A phenylalanine at the very end of the chain marks the site we are looking at, on a CENP-V/GFA domain-containing protein from Protostomia. Our binder is a three-helix miniprotein of 79 residues. The structures come from models, and every effect on binding is predicted from those modelled interfaces, with nothing measured.

Here is the target: MTSEENSNKTEGEEQTPVKLVEITGGCHCGAVRYKAKTIEDVVLCDCNCSICAKKRLNGFVVRKEDFILLQGADNITIYTFNTGQAKHMFCKTCGVQSFYIPRSDPEGYSIMINCVDPGTVKSATKEAFDGRNWEQAVLTKHF

And here is the starting binder: GEQRERFARLMRELRRLRRQLIENPGNRRIRRKLIRLVKETARALLEHGDEISPESREEVRDVLRRAVFTLIQAKPYLQ

This is the structural model for those sequences.
């Protein structure tokens, strides 16, 4: 299985580049600012881990190469915990977290939807996933 | 045991396909492979999850959850 990925010719081997748009965002006080490239209609994923629950974080992931920190690198404090690889980044001045590095994708940034400047993302759709019976929900979900 | 090795194999493949889909989110072939593996892993957890330690079970769930989020976030890229 591992030695034959993508060697067969079938429908879906070729893809048209997806149009990316530029978004901007940052903390509340303006000290931390970024820009990123993403699709116009983002999908938000709820995370139920302990820190995400306490902060009510909703976001979407962009690739590292599609993210540029414009200012405020020296005004960010970083929080990590447990053996997880997530790096939670906060503005030192106002405390707002406008992005972080998720454990699931250390080569990407999770963008907090509420900190994106108005008018840059066209729509944001929330995908709910039932965590109480999540294995069964996965089996029945139409992806 | 044997289930521990099976889950380790599933986790390695989930991580590999997830990375591939992140790099090519509109690729339907990669997407189909990841969907199959996600469902295989979920089924294995339901049928055999009690045969591994709680810590290992949570690791498998975490890997599976990340793959599921990747599938969801890649969906708008489909042509």
């Amino acid at each position: 299985m591992t030695s034959e990925e993508n060697s067969n010719k079938t429908e879906g081997e070729e893809q048209t580049p997806v149009k990316l748009v530029e978004i901007t965002g940052g903390c509340h006080c303006g000290a931390v600012r970024y820009k990123a490239k993403t699709i116009e209609d983002v999908v938000l994923c709820d995370c139920n881990c302990s820190i995400c629950a306490k902060k009510r974080l909703n976001g979407f992931v962009v690739r590292k190469e599609d993210f540029i920190l414009l200012q405020g690198a020296d005004n960010i404090t970083i929080y990590t915990f447990n053996t997880g690889q997530a790096k939670h980044m906060f503005c030192k001045t106002c405390g707002v977290q406008s992005f972080y590095i998720p454990r699931s994708d250390p080569e990407g940034y999770s963008i907090m939807i509420n900190c994106v400047d108005p008018g840059t993302v066209k729509s944001a759709t929330k995908e709910a996933f039932d965590g109480r019976n999540w294995e069964q929900a996965v089996l029945t979900k139409h992806f | 045991g044997e289930q521990r090795e099976r889950f380790a194999r599933l986790m390695r493949e989930l991580r590999r396909l997830r990375r591939q889909l992140i790099e090519n989110p509109g690729n339907r072939r990669i997407r189909r492979k990841l969907i199959r593996l996600v469902k295989e892993t979920a089924r294995a957890l339901l049928e055999h999850g009690d045969e591994i330690s709680p810590e290992s079970r949570e690791e498998v769930r975490d890997v599976l959850r990340r793959a599921v989020f990747t599938l969801i976030q890649a969906k708008p890229y489909l042509q």

Binder helix 2 lies against that phenylalanine, Phe143, and the target helix before it. Helix 3 crosses the target's strands, while helix 1 approaches its Ser104 loop. Substituted residues always belong to the binder, and the partners they touch belong to the target. We compare each mutant with the baseline, the best design so far.

We begin with Ile22 to Met and Gln73 to Ser. Ile22 grazes Arg63 and Asp105, and Gln73 rests on Cys45. The modelled interaction gets much stronger, and this becomes our baseline. In a shifted pose, Met22 reaches Val61 and Gly108, while Ser73 sits against Phe60 and hydrogen-bonds to the backbone of Val61. The smaller side chain may let helix 3 approach the strand, though either substitution could contribute.

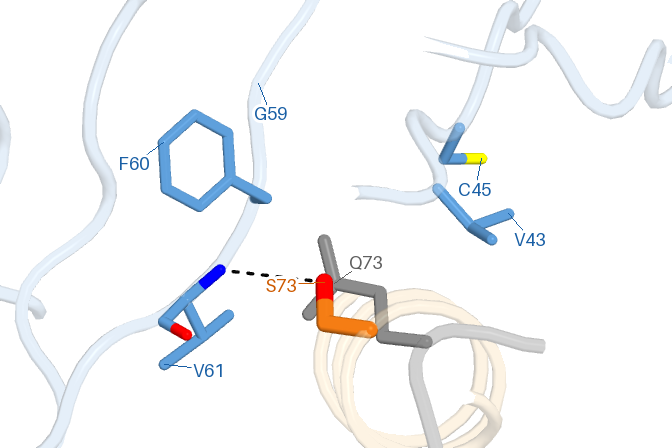
Gln73 to Ser near target Cys45, Phe60 and Val61, with the old side chain gray, the new one orange and target residues blue. The close-ups each come from a single predicted structure, whose polar contacts are dashed; some don't hold up in repeat predictions, and the text doesn't count them.

Next come Glu23 to Tyr and Arg43 to Trp. Glu23 lies near the like-charged Glu107, and Arg43 leans on Leu139. Predicted affinity decreases sharply. Tyr23 touches Leu20 and Arg63 and hydrogen-bonds to Asp66, and Trp43 keeps Leu139. But the binder moves and Met22 loses Val61, so the added bulk may disturb the wider fit.

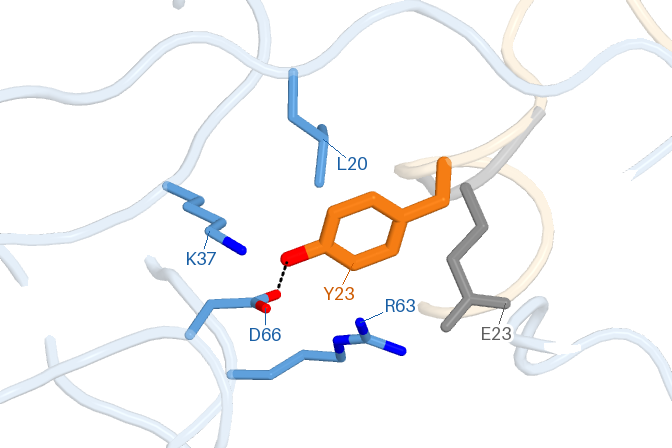
Glu23 to Tyr near target Leu20, Arg63 and Asp66, with the old binder laid onto the new pose.

Now take Met22 to Gly, where the methionine meets Val61 and Gly108, with Pro76 to Met, where the proline meets Ile39 and Val43. The calculation strongly disfavors the pair and finds no reliable placement for the binder. Glycine removes packing and can loosen a helix, and methionine may crowd the strand, but we cannot separate these explanations.

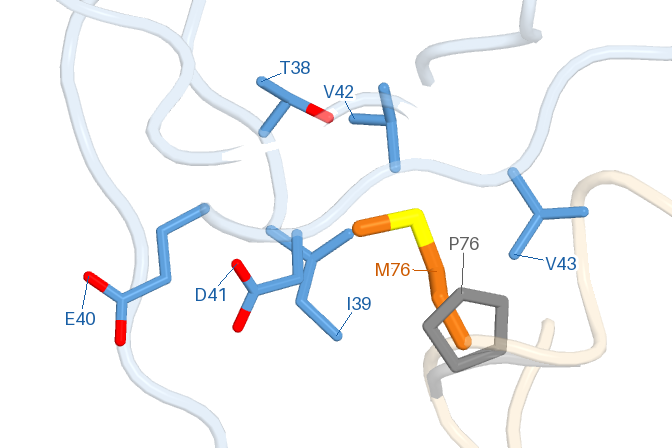
Pro76 to Met near target Ile39 and Val43, with the mutant laid onto the earlier pose.

Consider Arg15 to Ile and Ala74 to Ser. Arg15 only brushes Ser104 and Asp105, and Ala74 has no consistent partner. The prediction is essentially unchanged, so the baseline stays. The replacements are just as detached, which probably explains the indifference.

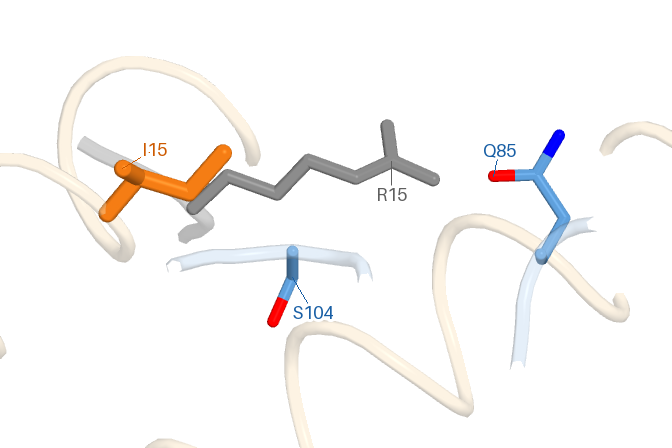
Arg15 to Ile near target Gln85 and Ser104.

Then we have Gly26 to Arg, in a loop, and Val63 to Ile, in helix 3. Neither original residue holds a steady contact. This mutant comes out ahead in the prediction, and we carry both substitutions forward. Arg26 lies on Val18 and hydrogen-bonds to the backbone of Thr16, while Ile63 reaches Ser104. Both plausibly help by extending the interface.

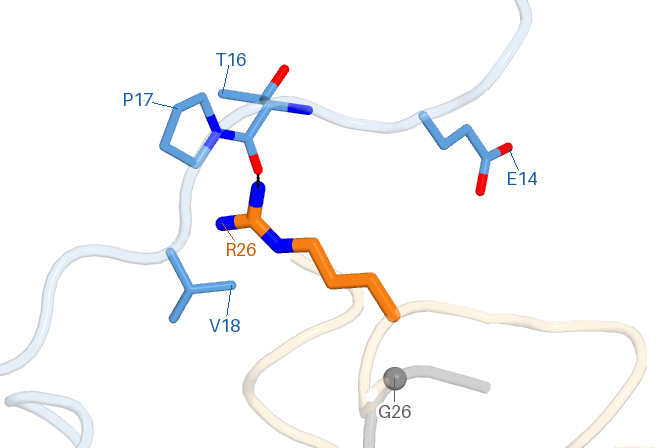
Gly26 to Arg beside target Thr16 and Val18.

Ile35 to Val and Pro76 to Ala shrink two side chains, one touching Phe143, the other Ile39, Val42 and Val43. The modelled interaction gets far weaker. Val35 still meets Phe143, but Ala76 loses its partners and the pose shifts, pulling Met22 off Glu107 and Gly108. Thinner hydrophobic packing may let the binder slide.

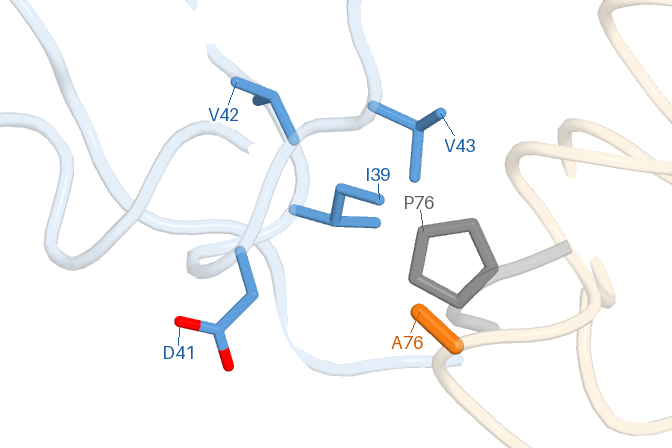
Pro76 to Ala near target Ile39, Val42 and Val43.

Pro76 to Ala appears again, now with Arg66 to His. The proline has those same three partners, and Arg66 hydrogen-bonds to Tyr100 and touches Pro102. Predicted affinity increases, giving us a new baseline with both substitutions. His66 fits against Tyr100 and Pro102, perhaps suiting those rings better, and Ala76 holds Val42 and Val43. So alanine can be accommodated, which casts suspicion on Val35 in the previous mutant.

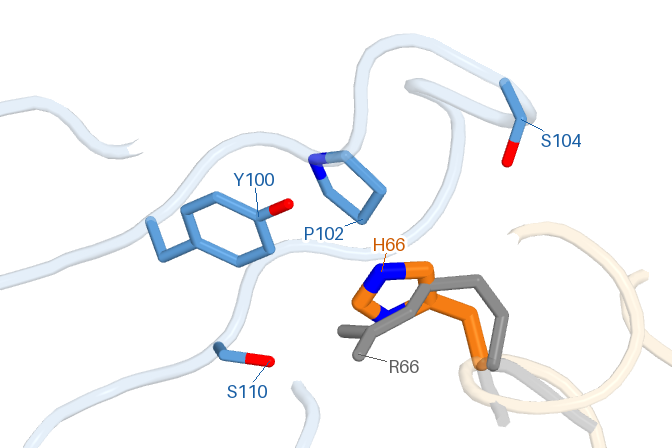
Arg66 to His beside target Tyr100 and Pro102.

What about Glu55 to Tyr with Tyr77 to Met? Glu55 skims Thr83 and Gln85, while Tyr77 covers Val18 and Ile39. The pair falls behind in the prediction. Tyr55 settles on Gln85, but Met77 retains only Ile39. A flexible chain may cover this hydrophobic patch less well than a ring.

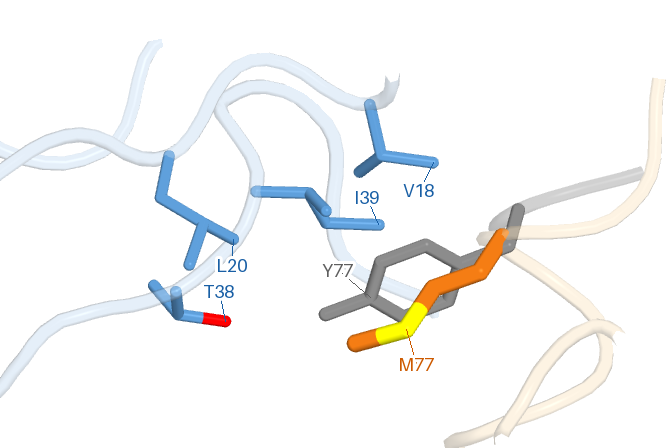
Tyr77 to Met near target Val18 and Ile39.

We turn to Ile35 to Trp, at the contact with Phe143, and Gln79 to Ile, which hardly reaches Val43. The calculation disfavors this mutant. Ile79 stays peripheral, while Trp35 spreads over Val138, Lys141 and Phe143. Meanwhile binder Lys39 loses its hydrogen bonds to the Val138 and Leu139 backbone, suggesting that the large ring displaces useful neighbors.

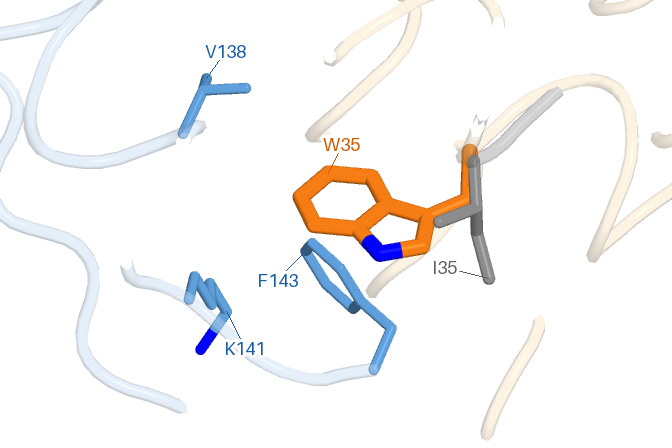
Ile35 to Trp among target Val138, Lys141 and Phe143.

Another mutant combines Arg61 to Leu with Tyr77 to Asn. Arg61 lies on Trp134 and forms a salt bridge with Glu135, and Tyr77 spans Val18 and Ile39. Predicted affinity decreases greatly, and the pose changes. Leu61 touches Glu135 without pairing with its charge, and Asn77 keeps only Val18. Either loss could matter.

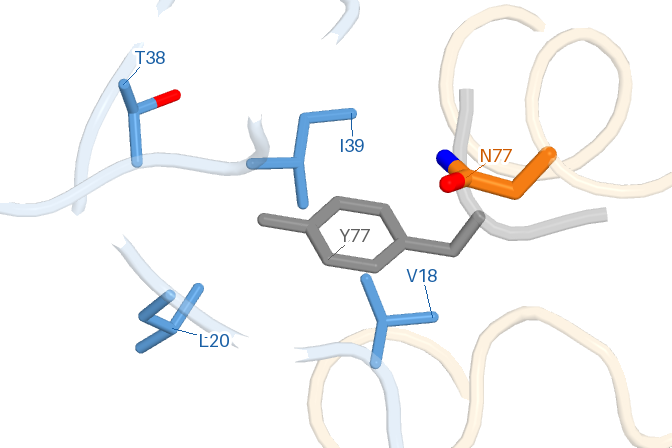
Tyr77 to Asn near target Val18 and Ile39.

In helix 1, we try Arg15 to Met and Arg18 to Ala. In this baseline, Arg15 hydrogen-bonds to the Ser104 backbone, while Arg18 bonds to the Asp105 and Gly108 backbone and pairs with the charge of Asp105. The modelled interaction gets weaker. The binder shifts, Met15 meets Arg103, and Ala18 has no steady partner. This acidic loop probably needs a positive side chain.

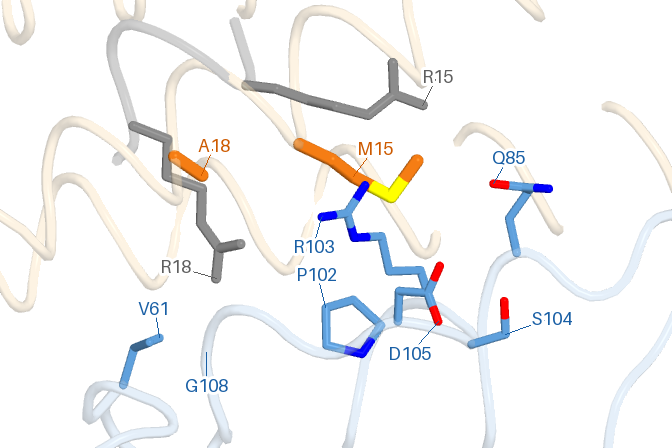
Arg18 to Ala and Arg15 to Met near target Arg103, Ser104, Asp105 and Gly108.

Now for Arg29 to Gln and Glu58 to Ala. Arg29 has no lasting contact, and Glu58 rests against Asn82 and Gln85. Predicted affinity holds about level, and we keep the baseline. Gln29 remains free and Ala58 keeps both partners, so neither original charge seems essential.

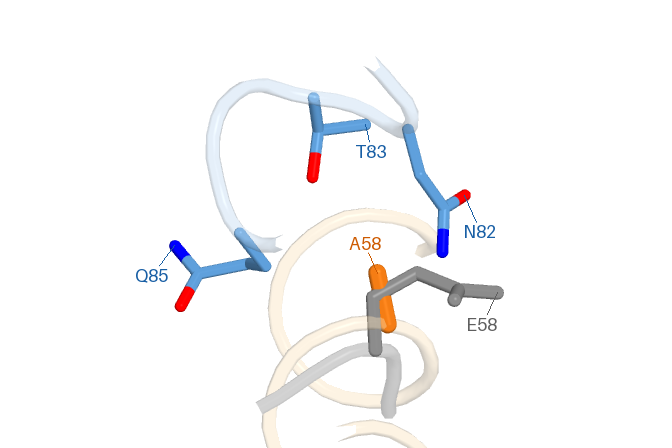
Glu58 to Ala beside target Asn82 and Gln85.

Glu23 to Val comes with Asp62 to Pro. Glu23 just skirts Arg63, and Asp62 hydrogen-bonds to Ser104. This mutant lands far behind in the prediction. Val23 meets Leu20 and Arg63, Pro62 meets Arg103, and in the altered pose binder Arg18 loses its backbone bonds. Proline may distort helix 3, although both mutants at position 23 also move the binder.

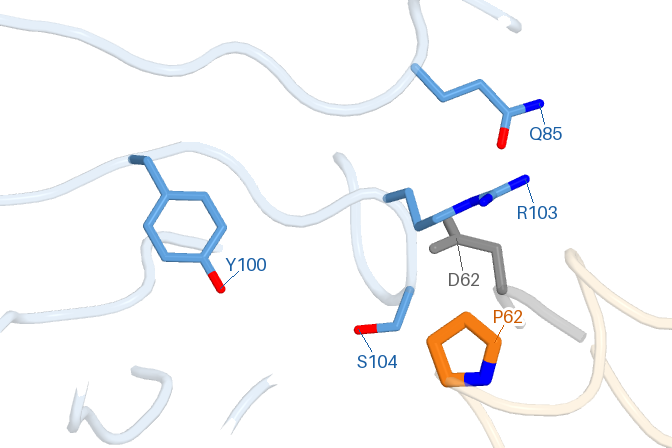
Asp62 to Pro near target Arg103 and Ser104.

Take Arg26 to Gly and Ser73 to Thr. Arg26 engages Thr16 and Val18, while Ser73 touches Phe60 and bonds to the Val61 backbone. The calculation has no real preference, so the baseline stands. Gly26 merely grazes Gln15, and Thr73 sits on Leu44 and Phe60 without that hydrogen bond. Both old bonds look dispensable, unless threonine's packing compensates.

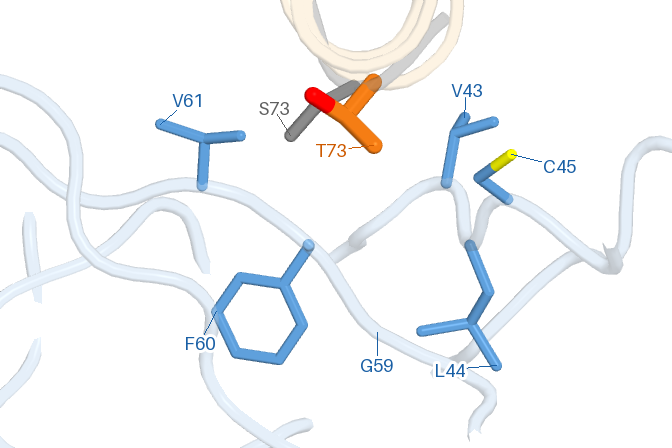
Ser73 to Thr beside target Leu44, Phe60 and Val61.

Here are Arg32 to Lys, at a position with no steady partner, and Tyr77 to Gly, over Val18 and Ile39. The modelled interaction gets much weaker. Neither replacement holds the target, and the binder repositions. Since the lysine substitution is conservative, losing the ring is the likelier cause, consistent with the methionine and asparagine mutants.

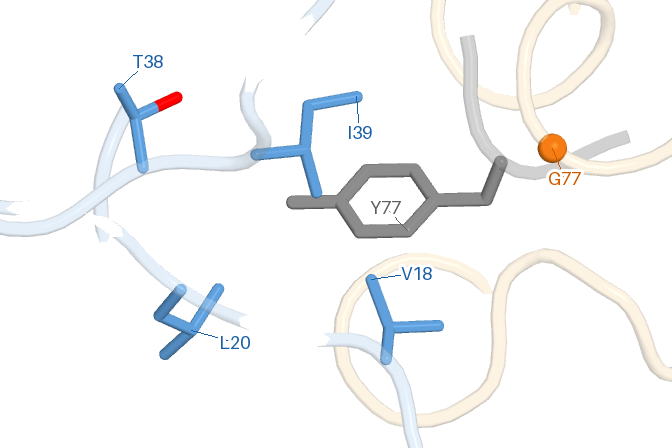
Tyr77 to Gly near target Val18 and Ile39.

We next pair Arg18 to Lys with Arg31 to His. Arg18 grips Asp105 and Gly108, and Arg31 hydrogen-bonds to the Phe143 backbone. Predicted affinity is little changed, and the baseline remains. His31 lets go, and Lys18 lacks the backbone bonds but preserves the Asp105 salt bridge. Set beside the alanine mutant, this suggests that charge matters most at position 18.

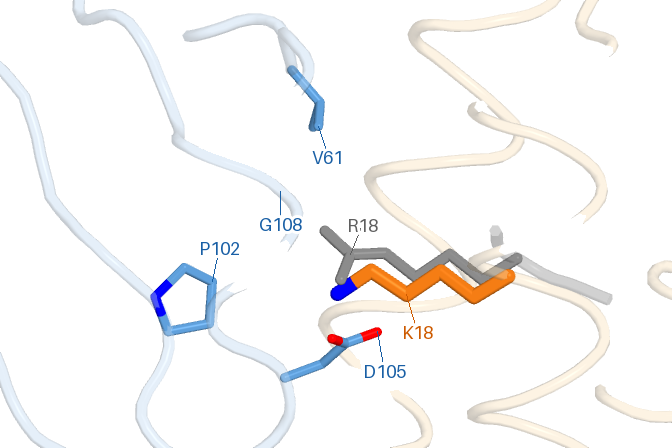
Arg18 to Lys near target Asp105 and Gly108.

Then come Arg65 to His, where the arginine lies on Trp134, and Ser73 to Gln, at the contact with Phe60 and Val61. The pair is heavily disfavored by the calculation. His65 keeps Trp134 and adds Cys47, but Gln73 trades its partners for Ile39 and Val43. As in the starting design, glutamine seems too long to nestle against Val61, though histidine may share the blame.

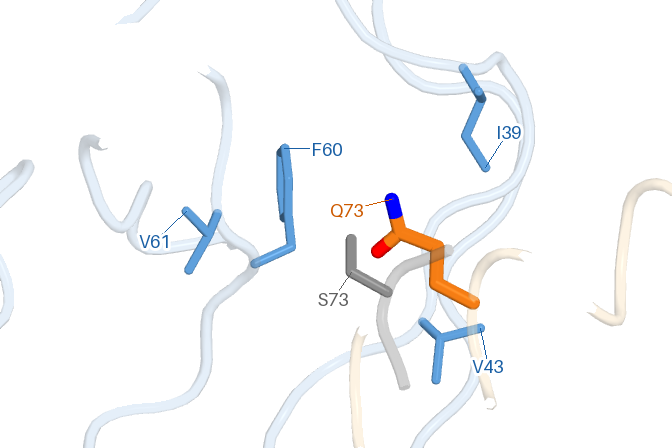
Ser73 to Gln among target Ile39, Val43, Phe60 and Val61.

Consider Leu71 to Ile and Ala76 to Gln. Leu71 touches Phe143, and Ala76 touches Val42 and Val43. Predicted affinity decreases. Ile71 keeps its partner, and Gln76 adds Ile39 and a hydrogen bond to the Val43 backbone. Yet binder Ser73 loses Phe60 and binder Val38 loses Phe143, so these local gains may cost a closer fit nearby.

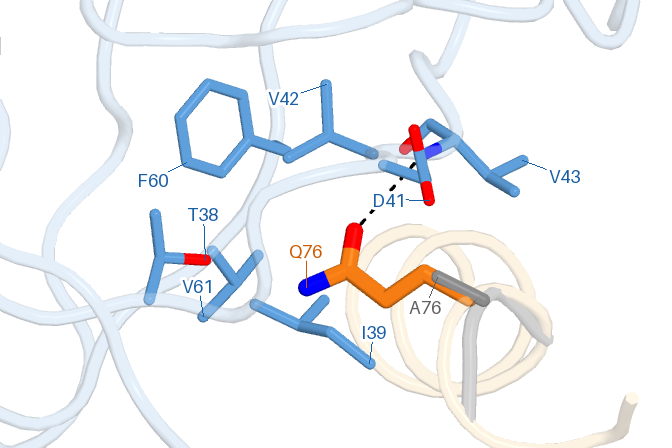
Ala76 to Gln beside target Ile39, Val42 and Val43.

Now we make Arg43 to Leu, against Leu139, and Ser73 to Gly, against Phe60 and Val61. The mutant comes out behind in the prediction. Leu43 maintains its contact, whereas Gly73 only brushes Val43. Position 73 probably needs some side chain to fill the space, although the leucine could also contribute.

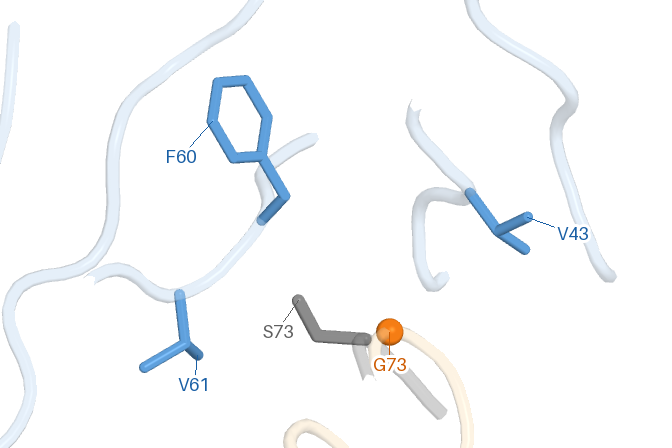
Ser73 to Gly near target Val43, Phe60 and Val61.

The best design overall is therefore the baseline carrying Met22, Arg26, Ile63, His66, Ser73 and Ala76. It is far ahead of the start in the prediction, with a confidently modelled interface.

Its sequence is: GEQRERFARLMRELRRLRRQLMENPRNRRIRRKLIRLVKETARALLEHGDEISPESREEVRDILRHAVFTLISAKAYLQ

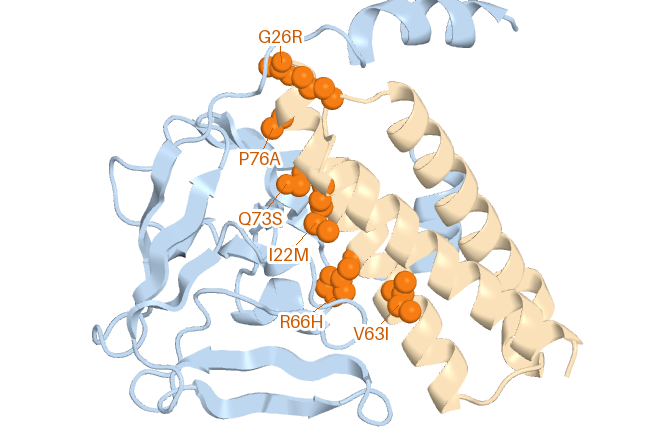
The final complex, with the target pale blue, the binder pale orange and side chains that differ from the start as orange spheres.

So what does this target want? Remembering that substitutions came in pairs, the predictions favor moderate hydrophobic side chains around its Phe143, supplied by binder Ile35, Val38, Val68 and Leu71, with Lys39 bonding to the nearby backbone. Along the target's strands, they favor serine or threonine at binder position 73, a compact residue at 76, and tyrosine at 77 to cover target Val18 and Ile39.

Elsewhere, the favored designs place a positive charge at binder position 18 against target Asp105, Met22 by target Gly108, Ile63 by target Ser104, His66 by target Tyr100 and Pro102, and Arg61 by target Glu135. The predictions advise against resizing binder position 35, putting large residues at 73 or 76, putting glycine at 22, 73 or 77, and inserting proline midway along helix 3. Added contacts are not enough if the rest of the modelled interface loses its fit.